User: The target is a CHRD domain-containing protein from Cytophagia.

Target sequence: MKQNAAFLLLLLAFWGCKKDEQPVPTDPNLVQFDVQLLGKNEVPETISLASGTFKGTYNKTTKILNYTLTYKDMTASAAHFHKGAVTSTGAIVINIATVAFASPLSSQTAVLNTQQETDLLAGAWYVNVHSAIYQTGEIRGQLVKKSE

Starting binder: GLEEIEALFREALSSRPSSPEYELARRALAGEAFSPEQQQIIIRAFQELGERYAAEADFESPEEYRQTIRDIREWGAEMQEELAERQERAERQ

Predicted starting complex, target first:
Amino acid sequence: MKQNAAFLLLLLAFWGCKKDEQPVPTDPNLVQFDVQLLGKNEVPETISLASGTFKGTYNKTTKILNYTLTYKDMTASAAHFHKGAVTSTGAIVINIATVAFASPLSSQTAVLNTQQETDLLAGAWYVNVHSAIYQTGEIRGQLVKKSE
Amino acid sequence: GLEEIEALFREALSSRPSSPEYELARRALAGEAFSPEQQQIIIRAFQELGERYAAEADFESPEEYRQTIRDIREWGAEMQEELAERQERAERQ
């Protein structure tokens, strides 16, 4: 009984007709960020139940990061981009808000310089949101590229 | 665990000066229902009390500290759910 060649060709043809997992074309000049901010991510870790999201698109041609920051279950007093590893604190790179602000907040950066772009694309930045109780930060998220 | 955390909060509240936020927290431990705005004030009050405890207590190890932080956070999440349930029951009356 010789059944293998026709069976294999049908299986390969069937496999080849299936859609690849490629639902949306990716623009190589746009880098997406979609991260959650949580108290357990702060350094030191907070007992806060607040949460937030940072959703951003960095355009490598314009060097501008467009974003929306959200938070819930807290009163925000400030928010920043910082440079720092997940286990450390770091200097403010860019102010998002220097006074109380409502969620959601949509904004954009100025044109990033070369070092800022390098750091952002390497995942070296984080975002945090401050409050009166947590003056050094209540919730935090590391800006890693989407899909990582 | 959670019973130990609740006892910690009852003791902290009994020994502290009155404030509007701490009075709401005491009433929450007594089983009262609150508006969503008051619920947020209550949860923030317990967070402040928990952070103060974590800063002042003597822990035997970094792991004990981290476990205490997680226990306090879990207790707060359960209180938040309880307050929401009380509000729903009160609104049905």
């Amino acid at each position: 009984m010789k059944q293998n060649a026709a069976f294999l060709l049908l299986l390969l043809a069937f496999w080849g007709c299936k859609k690849d997992e490629q639902p949306v074309p990716t623009d190589p000049n746009l880098v997406q960020f979609d991260v959650q901010l949580l108290g357990k991510n702060e350094v030191p870790e907070t007992i806060s139940l607040a949460s937030g999201t940072f959703k951003g698109t960095y355009n490598k041609t314009t060097k501008i990061l467009n974003y929306t920051l959200t938070y819930k279950d807290m009163t925000a007093s400030a928010a920043h981009f910082h440079k720092g590893a997940v286990t450390s604190t770091g200097a403010i790179v860019i102010n998002i808000a220097t006074v109380a602000f409502a969620s959601p907040l949509s904004s954009q950066t100025a044109v990033l310089n070369t070092q800022q772009e390098t750091d952002l694309l390497a995942g070296a930045w984080y975002v945090n949101v401050h409050s009166a109780i947590y003056q050094t930060g209540e919730i935090r998220g590391q800006l890693v590229k989407k899909s990582e | 665990g959670l019973e130990e955390i609740e006892a910690l909060f009852r003791e902290a509240l009994s020994s502290r000066p009155s404030s509007p936020e701490y009075e709401l927290a005491r009433r929450a431990l007594a089983g009262e229902a609150f508006s969503p705005e008051q619920q947020q004030i209550i949860i923030r009050a317990f967070q402040e009390l928990g952070e103060r405890y974590a800063a002042e207590a003597d822990f035997e190890s970094p792991e004990e500290y981290r476990q205490t932080i997680r226990d306090i956070r879990e207790w707060g999440a359960e209180m938040q759910e309880e307050l929401a349930e009380r509000q729903e029951r009160a609104e049905r009356q």

Model: All structures and outcomes here come from computational predictions assessed at the binding interface, not from measurements.

User: The first step is G76L in the binder. Is it beneficial, detrimental or neutral?

Model: Beneficial, as predicted. In binder helix 4, G76 only grazes target L49, whereas leucine lies against both I47 and L49. Covering these hydrophobic loop residues probably explains the gain. This variant becomes the working design.

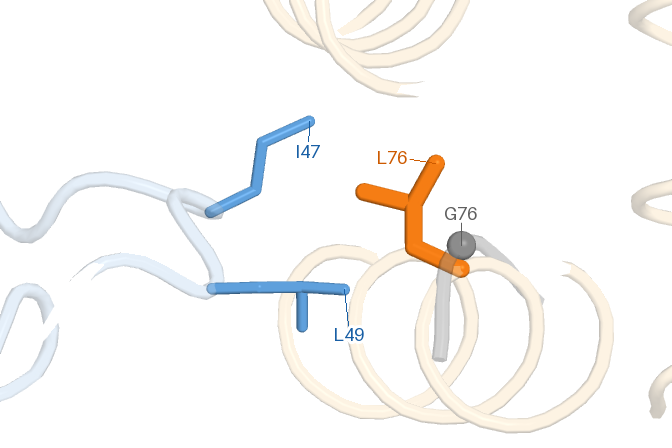
G76L beside target I47 and L49, with the old residue gray, the new one orange and the target's residues blue. These views use one predicted model apiece and draw its polar contacts as dashes; the text counts only contacts that most of the models share.

User: Claim: the E78R variant and the working design bind about equally. True or false?

Model: True, predicted binding is about equal. Neither glutamate nor arginine at this helix 4 position keeps contact with the target, which may be why reversing the charge matters so little. E78 stays.

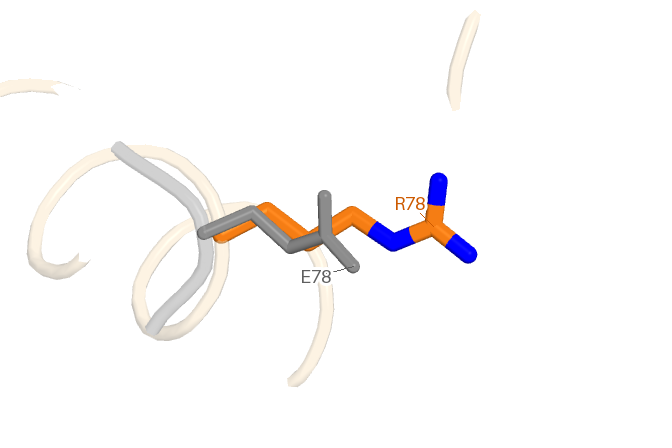
E78R, with no target residue near enough to draw.

User: Does the I72S variant bind more tightly than the working design?

Model: No, modelled binding is essentially unchanged. Serine in helix 4 still meets target I47, as isoleucine does. Binder Q47 also gains contact with target I47, and binder R73 with target K40, perhaps offsetting the lost bulk. I72 is kept.

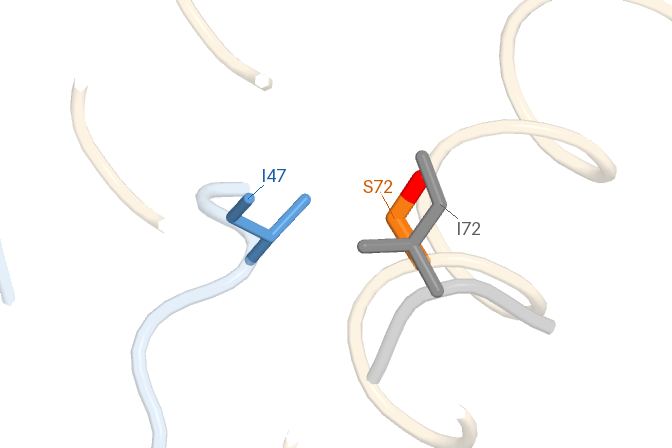
I72S next to target I47.

User: Choose one label for L76A: beneficial, detrimental or neutral.

Model: Neutral, in the prediction. Alanine keeps target L49 but loses I47. Binder Q47 trades its hydrogen bond to the target's L49 backbone for contact with I47, while binder R70 forms a salt bridge with target E45 and binder R73 reaches target K40. With these adjustments, a methyl group may be enough, but L76 stays.

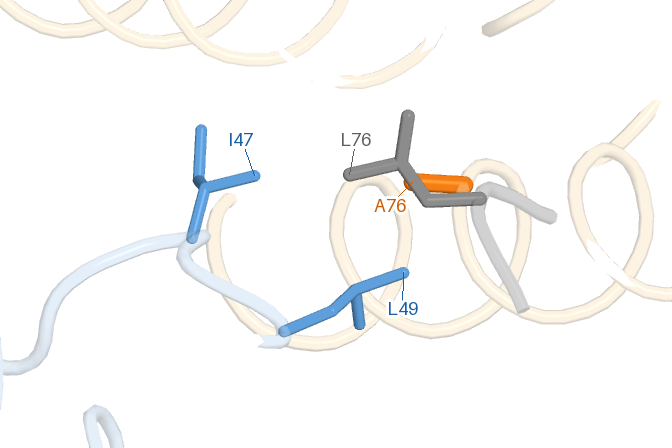
L76A with target I47 and L49.

User: True or false: Q47R leaves binding about the same.

Model: False; predicted binding is far worse. Binder Q47, in helix 3, rests against target S48 and hydrogen-bonds to the backbone of L49. With arginine, the binder cannot be placed reliably. The longer, charged side chain may not fit where the amide does. Q47 is retained.

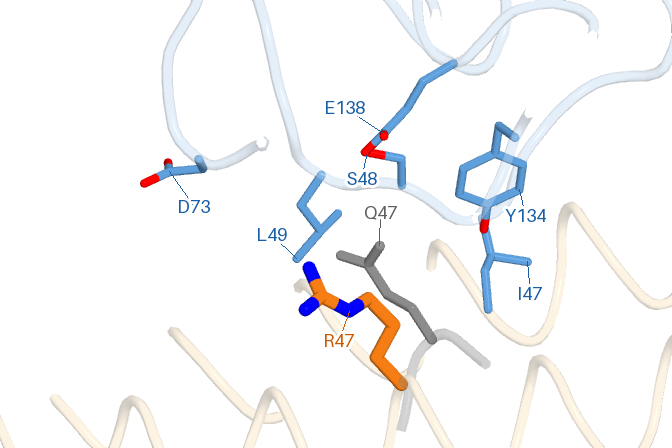
Q47R among target I47, S48, L49, D73, Y134 and E138.

User: Does A77L tighten binding?

Model: No, computed binding hardly changes. Alanine in helix 4 just brushes target L49, and leucine makes fuller contact. Binder L76 and Q80 already lie against that residue, so more coverage may add little. The working design keeps A77.

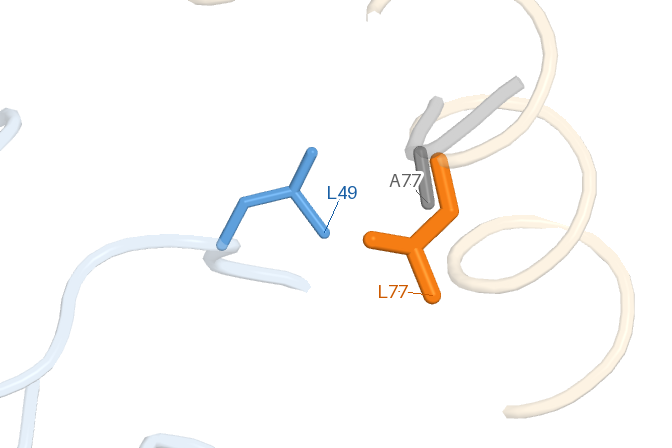
A77L beside target L49.

User: This step combines R44N and R73E. Beneficial, detrimental or neutral?

Model: Strongly detrimental by prediction, with no dependable bound arrangement. In helix 3, binder R44 forms a salt bridge with target E138, touches M74 and hydrogen-bonds to the D73 backbone. In helix 4, binder R73 pairs with target E45, touches I47 and hydrogen-bonds to the T46 backbone. Losing both positive charges opposite acidic residues is a likely cause, though neither substitution is isolated. Both arginines stay.

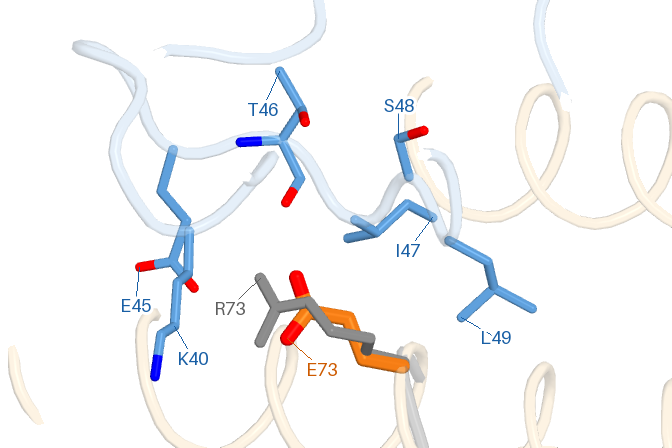
R73E laid onto the earlier design's pose, near target K40, E45, T46 and I47.

User: Claim: a variant with R44W and E51M binds about as well as the working design. True or false?

Model: False; it is expected to bind far worse. Binder E51, in helix 3, contacts target I47 and Y134, hydrogen-bonding to the former's backbone and to the tyrosine. The variant has no trustworthy placement. Hydrophobic replacements probably sacrifice these bonds and binder R44's salt bridge, but their separate costs are unknown. Neither is kept.

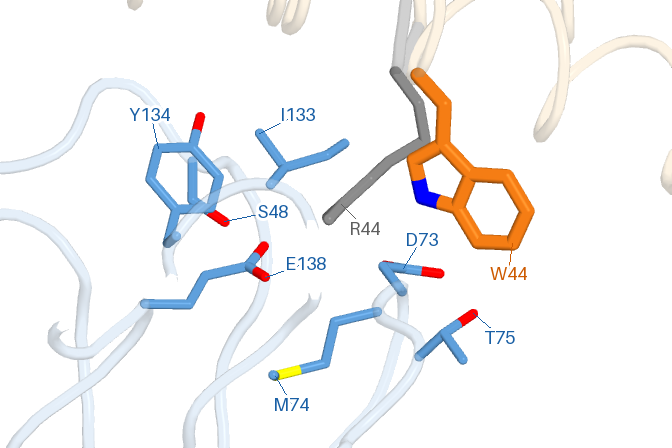
R44W near target D73, M74, I133, Y134 and E138.

User: Does the L76F variant bind more tightly?

Model: No, predicted binding is much weaker. Leucine fits against target I47 and L49, while phenylalanine leaves the binding geometry uncertain. Since alanine is tolerated, the rigid ring may simply be too bulky for this spot. L76 remains.

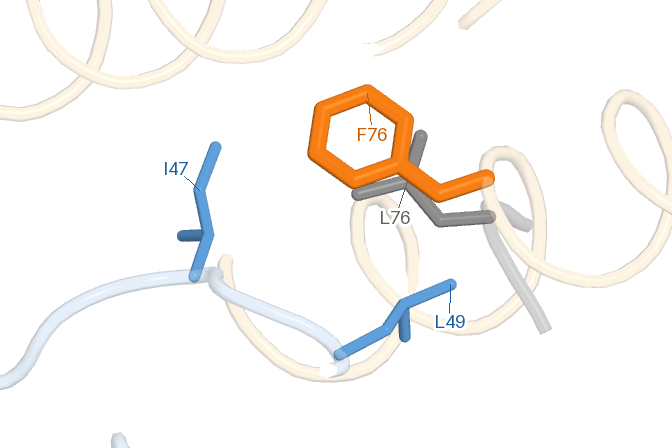
L76F with target I47 and L49.

User: Which label fits I69Y: beneficial, detrimental or neutral?

Model: Detrimental, in the model. Binder I69, in helix 4, touches target E45 and I47. Tyrosine keeps both, hydrogen-bonds to their backbones and also reaches T46. Elsewhere, binder R44 gains target I133 and binder Q47 loses target S48. These mostly added contacts do not explain the decline. I69 stays for this step.

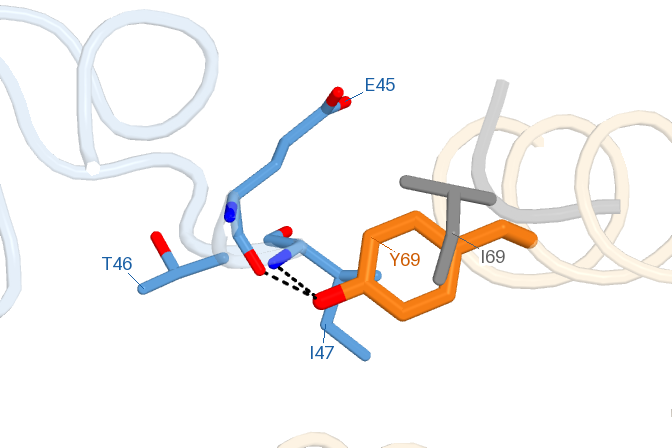
I69Y beside target E45, T46 and I47.

User: True or false: the E51D variant and the working design bind about equally.

Model: False; the variant is predicted to bind worse. Aspartate still touches target I47 and Y134 and hydrogen-bonds to Y134, but the bond to the I47 backbone disappears. Binder R44 also loses target M74. The charge is unchanged, so the shorter reach is the likely problem. E51 is kept.

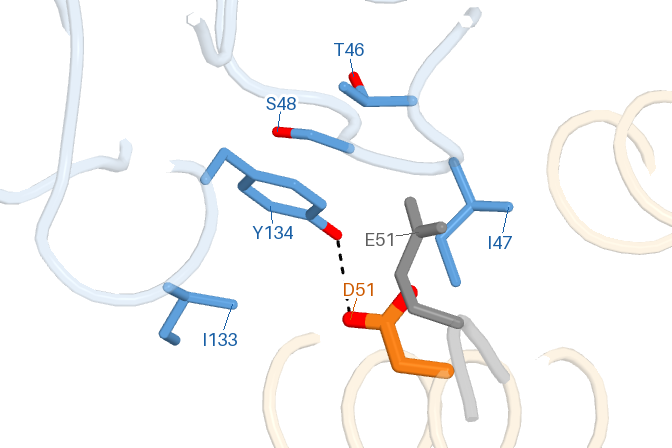
E51D near target T46, I47, S48, I133 and Y134.

User: Does E51L give tighter binding?

Model: No, computed binding is far weaker, and no convincing complex emerges. Leucine's side chain cannot make glutamate's hydrogen bonds to target Y134 and the I47 backbone, and its branched shape may fit poorly. The substitution is dropped.

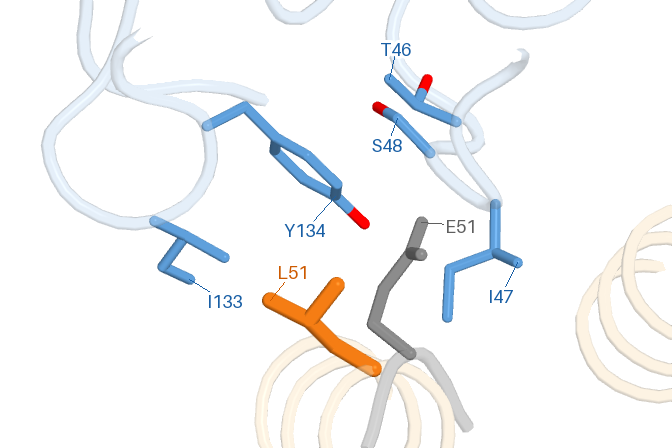
E51L near target T46, I47, S48, I133 and Y134.

User: Is I69L beneficial, detrimental or neutral?

Model: Beneficial, according to the prediction. Leucine touches the same target residues as isoleucine, E45 and I47. Binder R44 gains target I133, but that also happens with I69Y, so the contacts alone do not explain the gain. Leucine's different branching may fit better. I69L joins G76L in the working design.

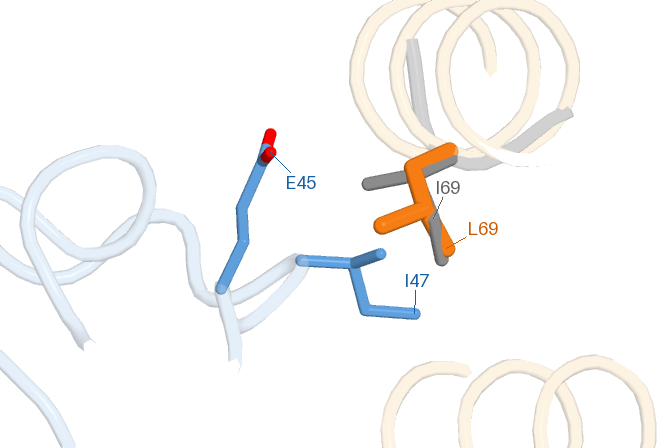
I69L with target E45 and I47.

User: Claim: E51M together with A77Q leaves binding about equal. True or false?

Model: False; modelled binding is worse. Methionine lies against target I47 and Y134 without either hydrogen bond, while glutamine settles against target L49. Binder Q47 gives up target S48 and the L49 backbone for a hydrogen bond to Y134. The other position 51 variants suggest methionine is responsible, but this pair cannot establish that. Neither is carried forward.

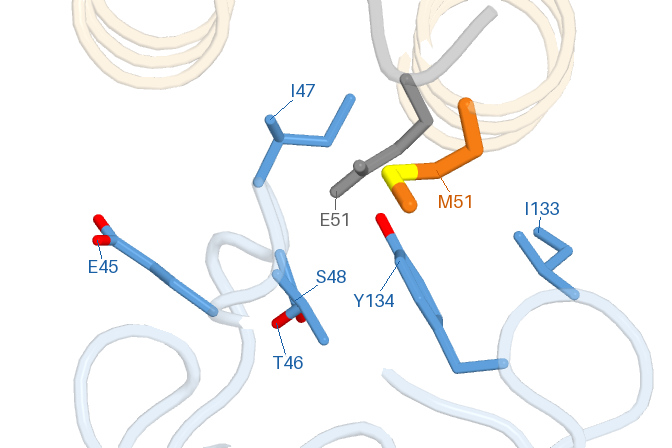
E51M among target E45, T46, I47, S48, I133 and Y134.

User: Does the E51G variant bind more tightly than the working design?

Model: No, it is predicted to bind far more weakly. Glycine scarcely reaches target I47 and loses Y134 along with both hydrogen bonds. Binder Q47 also loses its bond to the target's L49 backbone, suggesting that glutamate helps hold neighbouring contacts in place. E51 stays.

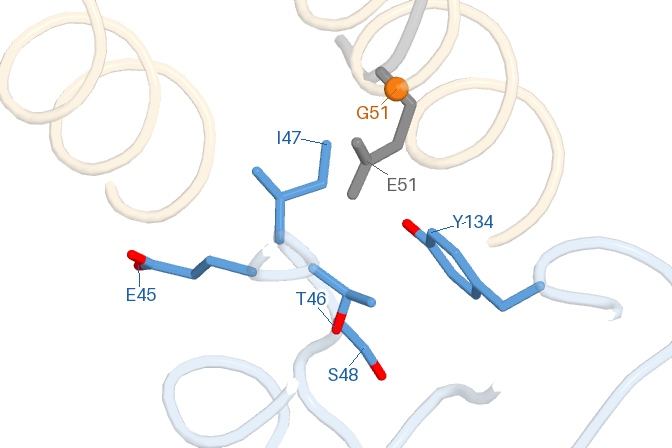
E51G near target E45, T46, I47, S48 and Y134.

User: Choose one label for A54L with Q80R: beneficial, detrimental or neutral.

Model: Beneficial, as computed. In helix 4, R80 keeps glutamine's contact with target L49 and adds a salt bridge to target D73. In helix 3, L54 skims target I47, where alanine has no lasting contact. Binder R73 also nestles against target E45. The new salt bridge is a plausible cause, although neither substitution is tried alone. Both are carried forward.

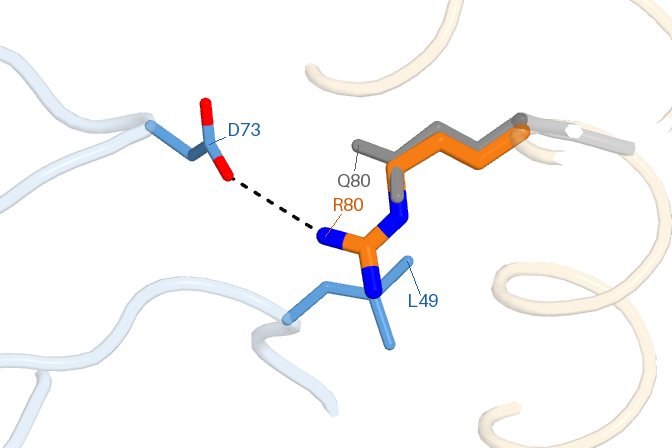
Q80R beside target L49 and D73.

User: Which design ranks best overall?

Model: The one carrying A54L, I69L, G76L and Q80R. It ranks far above the start, and its interface is predicted with confidence.

Final sequence: GLEEIEALFREALSSRPSSPEYELARRALAGEAFSPEQQQIIIRAFQELGERYLAEADFESPEEYRQTLRDIREWLAEMREELAERQERAERQ

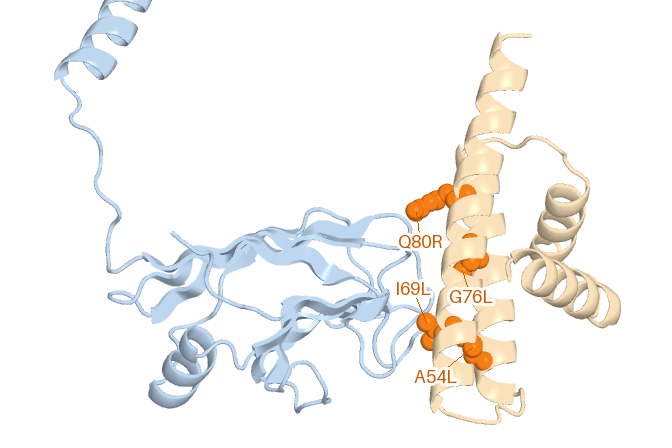
The final complex, with the target pale blue, the binder pale orange and side chains that differ from the start as orange spheres.

User: What does this target want from a binder?

Model: The predictions favor aliphatic side chains against target I47 and L49, surrounded by well-placed polar ones. On the binder, that means leucine at 69 and 76, though alanine serves about as well at 76. They also favor binder Q47, which hydrogen-bonds to the target's L49 backbone, and binder E51, which reaches both the I47 backbone and Y134. Binder arginines at 44, 73 and 80 pair with target E138, E45 and D73, respectively, although the evidence for them comes from paired substitutions.

Binder positions 72, 77 and 78 tolerate the single substitutions tried. The predictions argue against aromatic rings at 69 or 76, glycine at 76, arginine at 47, replacing R44 and R73 together, and making E51 shorter or nonpolar.